The starting design was a 64-residue minibinder, two helices joined by a loop, with no well-defined seat on its target, a PAS domain-containing protein from Methanosarcina siciliae. All structures and binding outcomes here are a model's predictions, and none was measured in an assay.

Target sequence: MVDYTQLFNNDYAVMLLIDPESLYIINANNAASNYYGWSCEELRQKKISQIDILSEIKMKAKLSEAKKGIKHHFTFKHQLRNHEIHDVEICAIPINTEEKTLLCFIVRDITETKKVEEESLLIDEYAEKDLVCI

Starting design: SDIEEIEEMIPILRQMLRTLREQEPKADPEFAPILRKIIKLAEKALRKLEREKREAERRRRRRQ

The predicted pose of the binder on its target:
Amino acid sequence: MVDYTQLFNNDYAVMLLIDPESLYIINANNAASNYYGWSCEELRQKKISQIDILSEIKMKAKLSEAKKGIKHHFTFKHQLRNHEIHDVEICAIPINTEEKTLLCFIVRDITETKKVEEESLLIDEYAEKDLVCI
Amino acid sequence: SDIEEIEEMIPILRQMLRTLREQEPKADPEFAPILRKIIKLAEKALRKLEREKREAERRRRRRQ
């Protein structure tokens, strides 16, 4: 079979294939299953709006921008199976087929990065208040 | 295996590569390596499909 399966089913990057009209997850790789906590089969039964905390209307609007090629980079909040809410960074790649345009999401968890960034801003704020350290 | 499947997938991979190559330089330093890895995987898949297309075309010519 074609090596396309290895592109999607790599273990390195969390990847989802999404129908921007129905919001259903059409496919999910093993990395996505491990990250979200649901099997690939379970993920294919879900809408991305059931994982993201945005309403369906707001989600469709953002995915429309990606479908049109206007914007490819997004930050969302995703709820995992264990109910934890994580910040995620997404590169959304439109895939044009004869029947419709789908979106391939490449997902990076940025929860720890944002936590470190927030702590750094607090430290910088103290420095800006002219704390004198000898 | 089907030549139709190969011919459908090649344009899809080329479009993905164009978008990925456009977005990779714009990505944050920690995201860019992820995109570069996906680019390499897509390039490998495309080379394999193009090779399979040539083989399928040779089989078709021999039967004519």
């Amino acid at each position: 079979m074609v090596d396309y399966t290895q592109l999607f089913n790599n273990d390195y990057a969390v990847m989802l294939l999404i129908d921007p009209e129905s919001l259903y997850i059409i496919n999910a790789n093993n990395a996505a299953s491990n990250y979200y906590g649901w099997s690939c089969e379970e993920l294919r039964q879900k809408k991305i709006s059931q994982i993201d905390i945005l309403s369906e209307i707001k989600m469709k609007a953002k995915l429309s921008e990606a479908k049109k090629g206007i914007k490819h980079h997004f930050t969302f909040k995703h709820q995992l199976r264990n109910h934890e809410i994580h910040d995620v960074e997404i590169c959304a790649i439109p895939i044009n087929t004869e029947e419709k345009t789908l979106l391939c999401f490449i997902v990076r968890d940025i929860t720890e990065t944002k936590k470190v960034e927030e702590e750094s801003l607090l430290i910088d704020e103290y420095a800006e208040k002219d704390l004198v350290c000898i | 295996s089907d030549i139709e499947e190969i011919e459908e997938m090649i344009p899809i991979l080329r479009q993905m590569l164009r978008t990925l190559r456009e977005q990779e330089p714009k990505a944050d330093p920690e995201f860019a390596p992820i995109l570069r890895k996906i680019i390499k995987l897509a390039e490998k898949a495309l080379r394999k499909l193009e090779r399979e297309k040539r083989e399928a075309e040779r089989r078709r010519r021999r039967r004519q």

Each step made one or more substitutions in the current lead, the best design up to that point. The first combined Q15M in helix 1 with L41I in helix 2 and gave a predicted loss. Neither design could be placed reliably on the target, so contacts cannot explain the difference, and the starting design stayed.

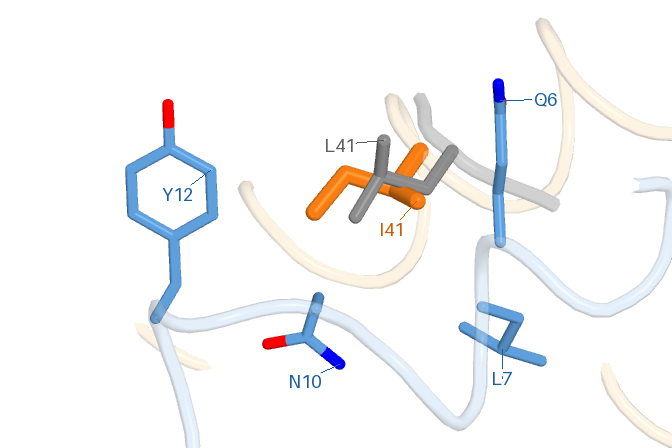
L41I near target Gln6, Leu7, Asn10 and Tyr12, with the old side chain in gray, the new in orange and target residues in blue. The close-ups each come from a single predicted structure, whose polar contacts are dashed; the description keeps to bonds found in a majority of the models.

L13F, in helix 1, left predicted binding about the same. The binder was as unsettled with the aromatic ring as with leucine, and the substitution was dropped.

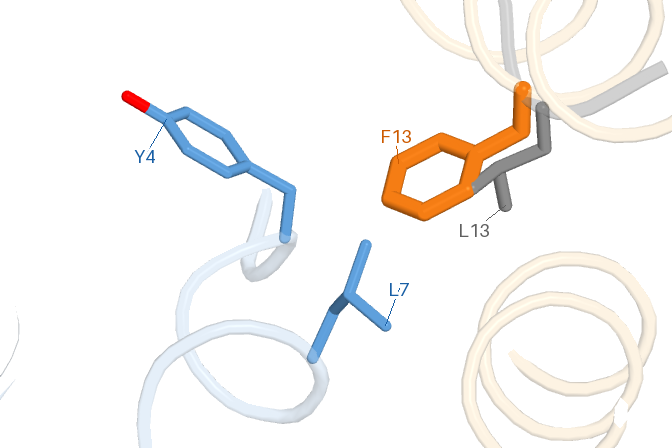
L13F beside target Tyr4 and Leu7.

M9N, also in helix 1, brought a predicted gain and became the current lead. The binder now had a defined position, with Asn9 grazing target Val2, Asp3 and Tyr4. A short polar side chain may suit this end of the target, though such faint contacts explain little.

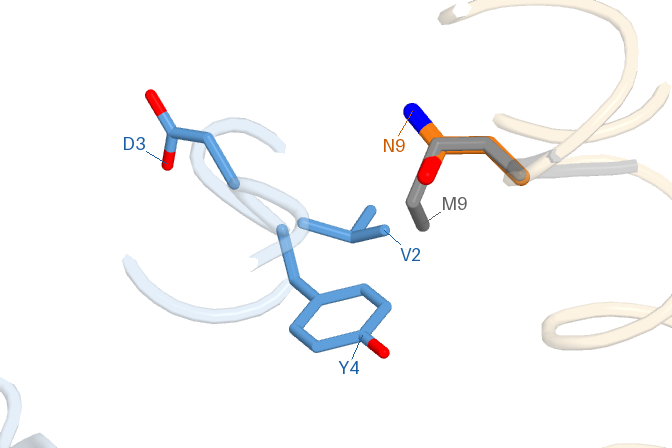
M9N beside target Val2, Asp3 and Tyr4.

E30G in the loop and K37R in helix 2 produced a large predicted gain, and both were kept. Binder Glu30 had formed a salt bridge with target Arg108 and a hydrogen bond to target Thr113. Glycine only brushed that arginine, and binder Asp28 took over the bridge. Position 37 rested on target Tyr12 before and after. Glycine may have let the loop settle differently, but neither substitution was tested alone.

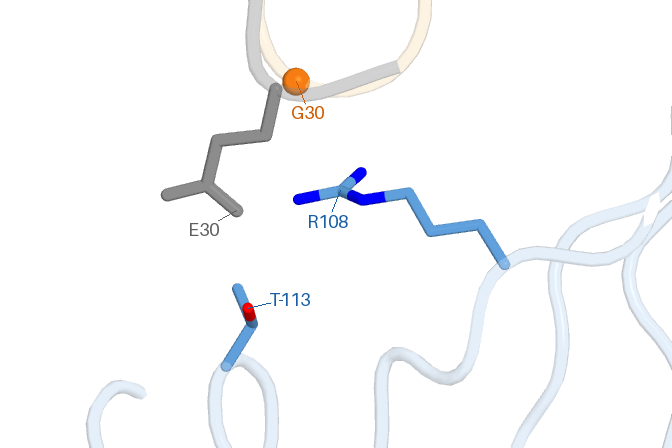
E30G with target Arg108 and Thr113.

I38A, in helix 2, made the design far less likely to bind, by the model, and was discarded. Binder Ile38 had nestled against target Ala13 and Ile106, whereas the alanine variant had no clear placement. That hydrophobic patch probably needs more than a methyl group to cover it.

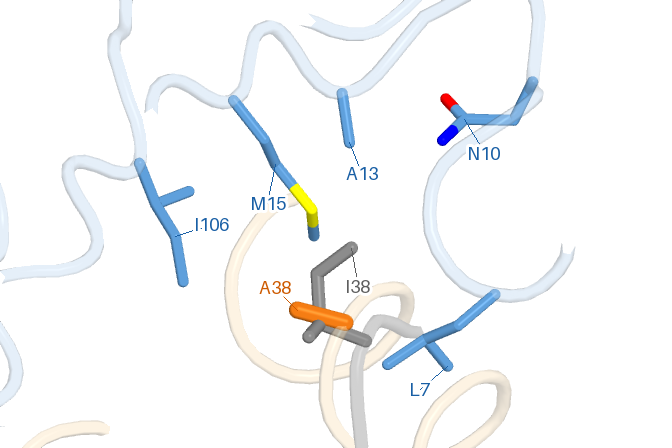
I38A among target Leu7, Asn10, Ala13, Met15 and Ile106.

Q15D, M16I, L20W and L41K together were predicted to destabilize the complex severely. In the current lead, Gln15 hydrogen-bonded to the backbone of target Asn96, Met16 lay against target Leu7, Ile93, Ile95 and Cys104, Leu20 met target Ile93, and Leu41 met target Asn10. The variant could not be docked with confidence and was dropped. New charges or poorly fitting shapes could each have been responsible.

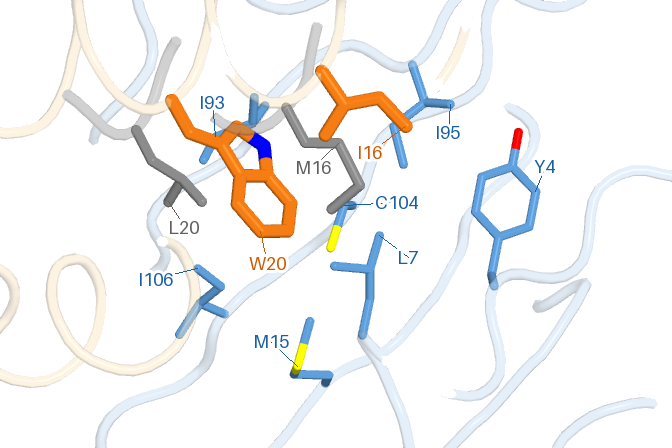
M16I and L20W near target Leu7, Ile93, Ile95 and Cys104.

With F31L and I34L in helix 2, the modelled interface deteriorated sharply. Binder Phe31 had spanned target His73, Glu89, Ile90, Cys91, Ile106 and Arg108, of which leucine retained only Glu89. Position 34 shifted from target Arg108 to Tyr12, Ala13 and Ile106, and binder Asp28 lost its salt bridge. The missing ring is a plausible cause, though not an isolated one. Neither substitution was kept.

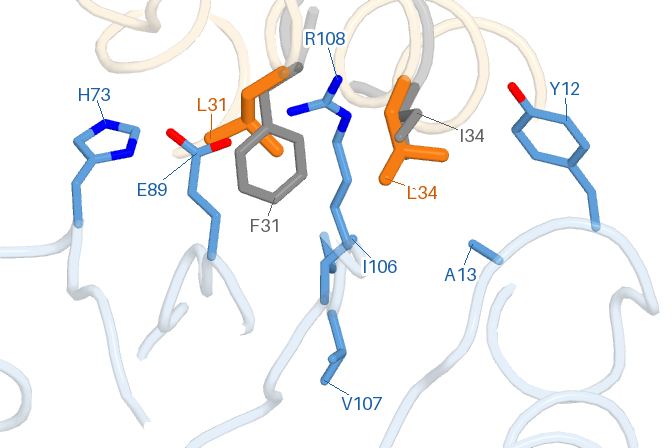
F31L and I34L with target Tyr12, Ala13, His73, Glu89, Ile106 and Arg108.

The combination of I12M, Q23Y, D28Q and G30Q gave a large predicted loss and was set aside. Binder Tyr23 and Gln30 made new hydrogen bonds to target His72 and Glu89, respectively. However, binder Gln15 lost its bond to target Asn96, Met16 left target Ile93, and Leu35 left target Cys91. The local additions may have come at the expense of the wider fit.

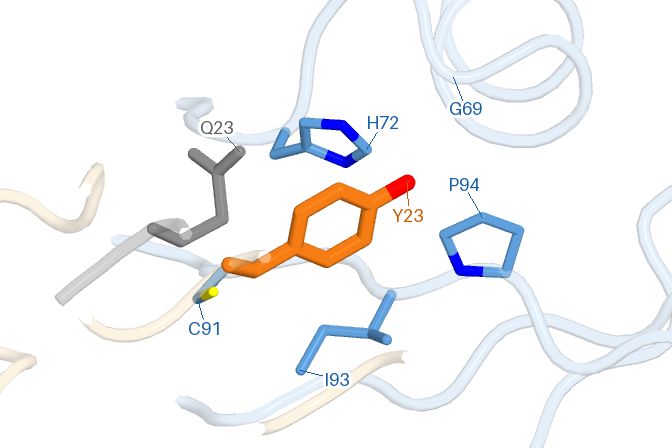
Q23Y near target His72, Cys91, Ile93 and Pro94.

D28S, in the loop, was predicted to stabilize the complex and was carried forward. Binder Asp28 had paired with target Arg108 but also sat near the negative charge of target Glu89. Serine gave up the salt bridge and hydrogen-bonded to that glutamate, while binder Gln23 gained a backbone hydrogen bond with target His73. Turning a repulsion into a hydrogen bond apparently outweighed the lost bridge.

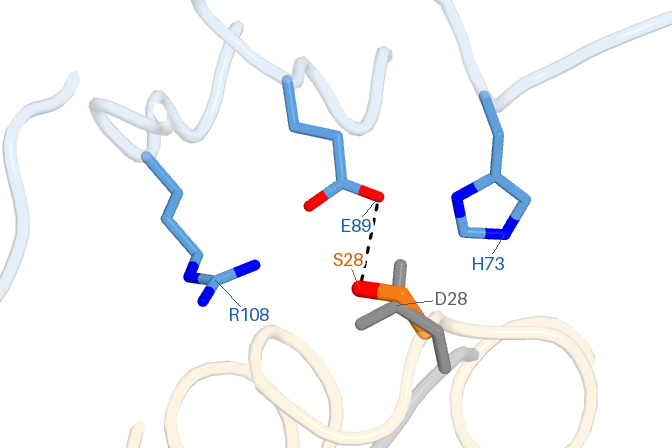
D28S with target His73, Glu89 and Arg108.

Next came I12L, L20I, F31I and R37H, a large predicted loss that left the current lead in place. Binder Ile31 missed target Cys91 and Ile106, which the ring had reached, and position 12 moved from target Tyr4 to Thr97. Positions 20 and 37 kept their partners. This again suggests that the ring matters, although the other substitutions may have contributed.

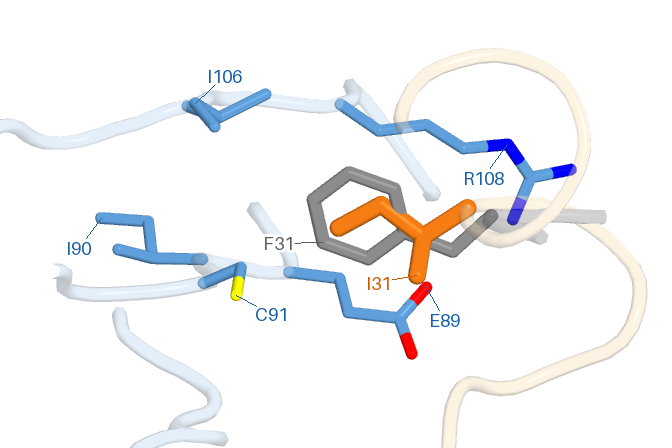
F31I among target Glu89, Ile90, Cys91, Ile106 and Arg108.

E8M, L13V, Q23V and L41A improved the modelled interface, and all entered the current lead. Binder Val13 settled against target Tyr4 and Leu7, where leucine had only skimmed the latter. Val23 stayed on target His72, His73 and Cys91 without glutamine's hydrogen bonds. Ala41 largely withdrew from the target, and Met8, like the glutamate before it, had no lasting partner. Binder Glu5 and Ile6 now reached target Met1. Smaller side chains perhaps let the helices sit closer, but the credit belongs to the group.

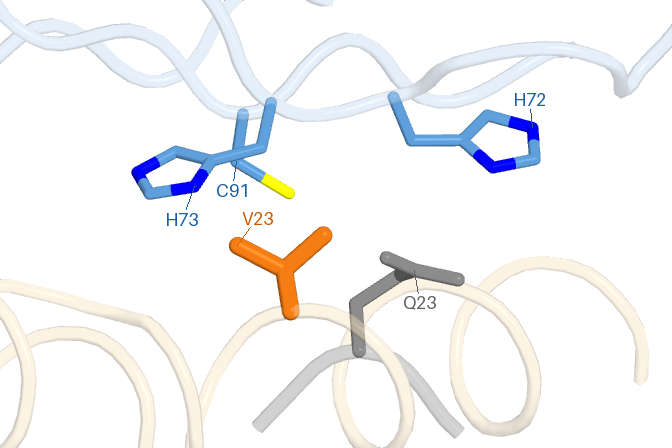
Q23V beside target His72, His73 and Cys91.

L20M made no appreciable difference to predicted binding. Methionine preserved the contact between helix 1 and target Ile93 and extended to target Ile106. The extra reach brought no evident benefit, so leucine stayed.

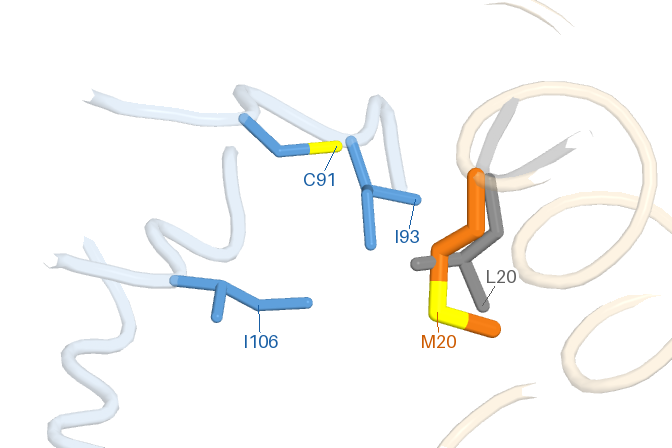
L20M with target Cys91, Ile93 and Ile106.

I38L was essentially neutral in the model and was not adopted. Both isomers lay against target Tyr12 and Ile106. Alongside the alanine result, this suggests that hydrophobic bulk matters more here than exact branching.

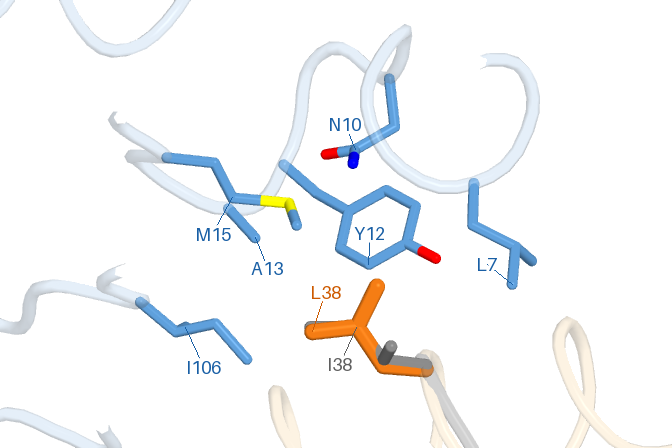
I38L near target Tyr12, Ala13, Met15 and Ile106.

F31E was predicted to destabilize the complex greatly, so phenylalanine remained. The ring had covered target Glu89, Ile90, Cys91, Ile106 and Arg108, and with glutamate the binder no longer found a reliable position. This step isolated position 31. Glutamate probably both removed broad nonpolar packing and put a negative charge beside target Glu89.

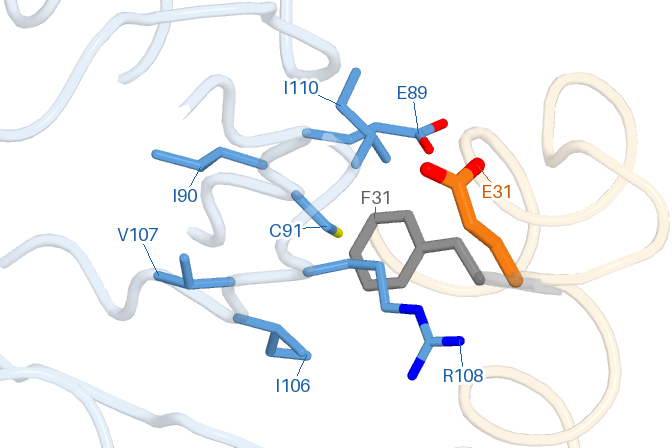
F31E laid onto the earlier design's pose, near target Glu89, Ile90, Cys91, Ile106 and Arg108.

A45F, in helix 2, left the design less likely to bind, by the model, and was dropped. Alanine had hardly reached target Val2 and Leu7, while phenylalanine pressed on target Gln6 and Leu7. Meanwhile, binder Glu5 and Ile6 lost target Met1, and binder Lys48 lost target Val2. The ring may have nudged the target's N-terminus away.

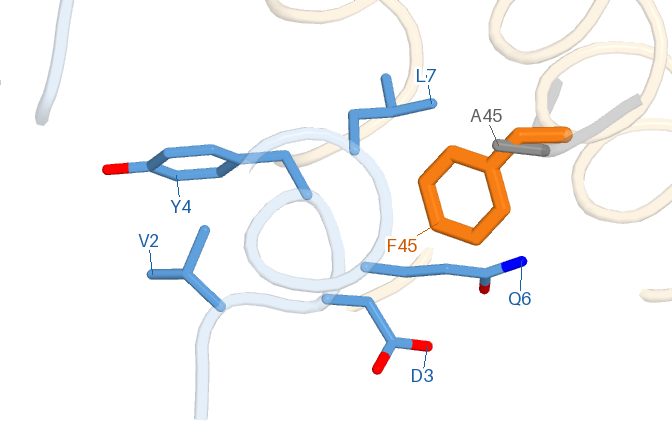
A45F beside target Val2, Gln6 and Leu7.

Pairing N9L with L35A caused a large predicted loss, and neither was retained. Binder Leu9 touched target Tyr4 but could not supply asparagine's hydrogen bond to its backbone. In helix 2, Ala35 fell short of target Ile106, which leucine had contacted. Either loss, or both, could explain the outcome.

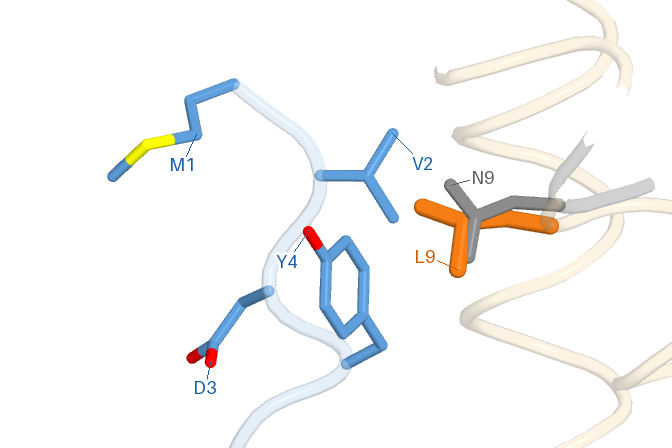
N9L with target Met1, Val2, Asp3 and Tyr4.

Under E5H, V13I, Q15W and S28H, the modelled interface deteriorated badly. The replaced residues had contacted target Met1, Tyr4, Leu7 and Pro94 and hydrogen-bonded to target Glu89. The variant had no dependable placement, so crowding by larger side chains is only a guess. The current lead stood.

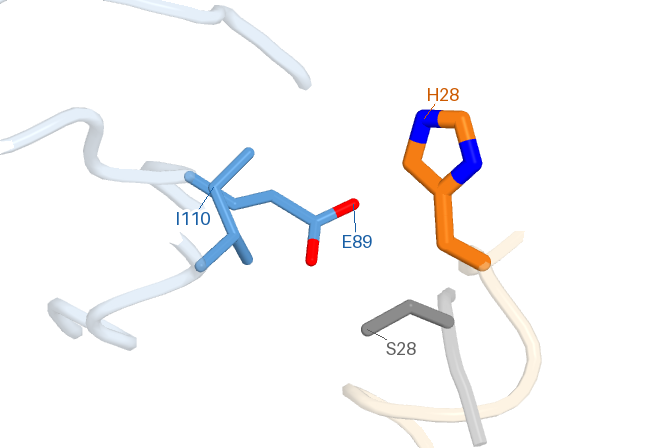
S28H near target Glu89 and Ile110.

V23E with I34Q gave a predicted loss and was not kept. Binder Glu23 held valine's contacts and added a hydrogen bond to target His73, while Gln34 retained target Ala13 but lost Arg108. Contacts with target Met1 also disappeared, as did the backbone hydrogen bond between binder Ser28 and target Glu89. New hydrogen bonds, including those from binder Gln15 to the target backbone, apparently did not compensate.

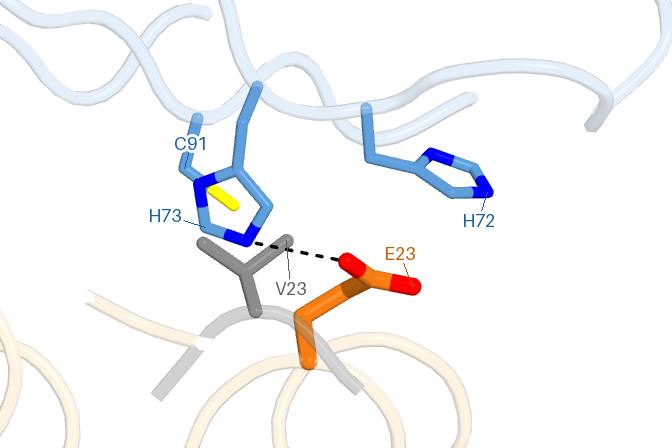
V23E beside target His72, His73 and Cys91.

The best design overall carried E8M, M9N, L13V, Q23V, D28S, E30G, K37R and L41A. By the model, it was far more likely to bind than the starting design, and its interface was predicted with confidence.

Final design: SDIEEIEMNIPIVRQMLRTLREVEPKASPGFAPILRRIIKAAEKALRKLEREKREAERRRRRRQ

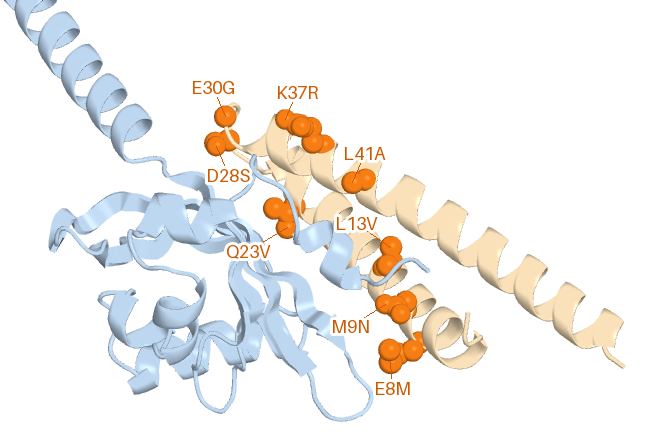
The final complex, with the target in pale blue, the binder in pale orange and side chains that differ from the start as orange spheres.

Against this target, the predictions favor a hydrophobic binding face with small polar residues at its edges. On helix 2, that means phenylalanine at 31, over target Glu89 to Cys91, Ile106 and Arg108, and isoleucine or leucine at 38, against target Tyr12 and Ile106. On helix 1, leucine or methionine at 20 suits target Ile93. Binder Val13, Met16, Val23, Ile34 and Leu35 extend the nonpolar face, though the evidence for them comes from combined substitutions. At the edges, the model prefers asparagine at 9, bonding to the backbone of target Tyr4, and serine at 28, bonding to target Glu89, in a loop that also carries Gly30.

The predictions argue against negative charge at binder positions 28 and 31 near target Glu89, against shrinking position 38 to alanine, and against a bulky ring at 45. They also give little reason to chase extra hydrogen bonds when these come with lost packing elsewhere.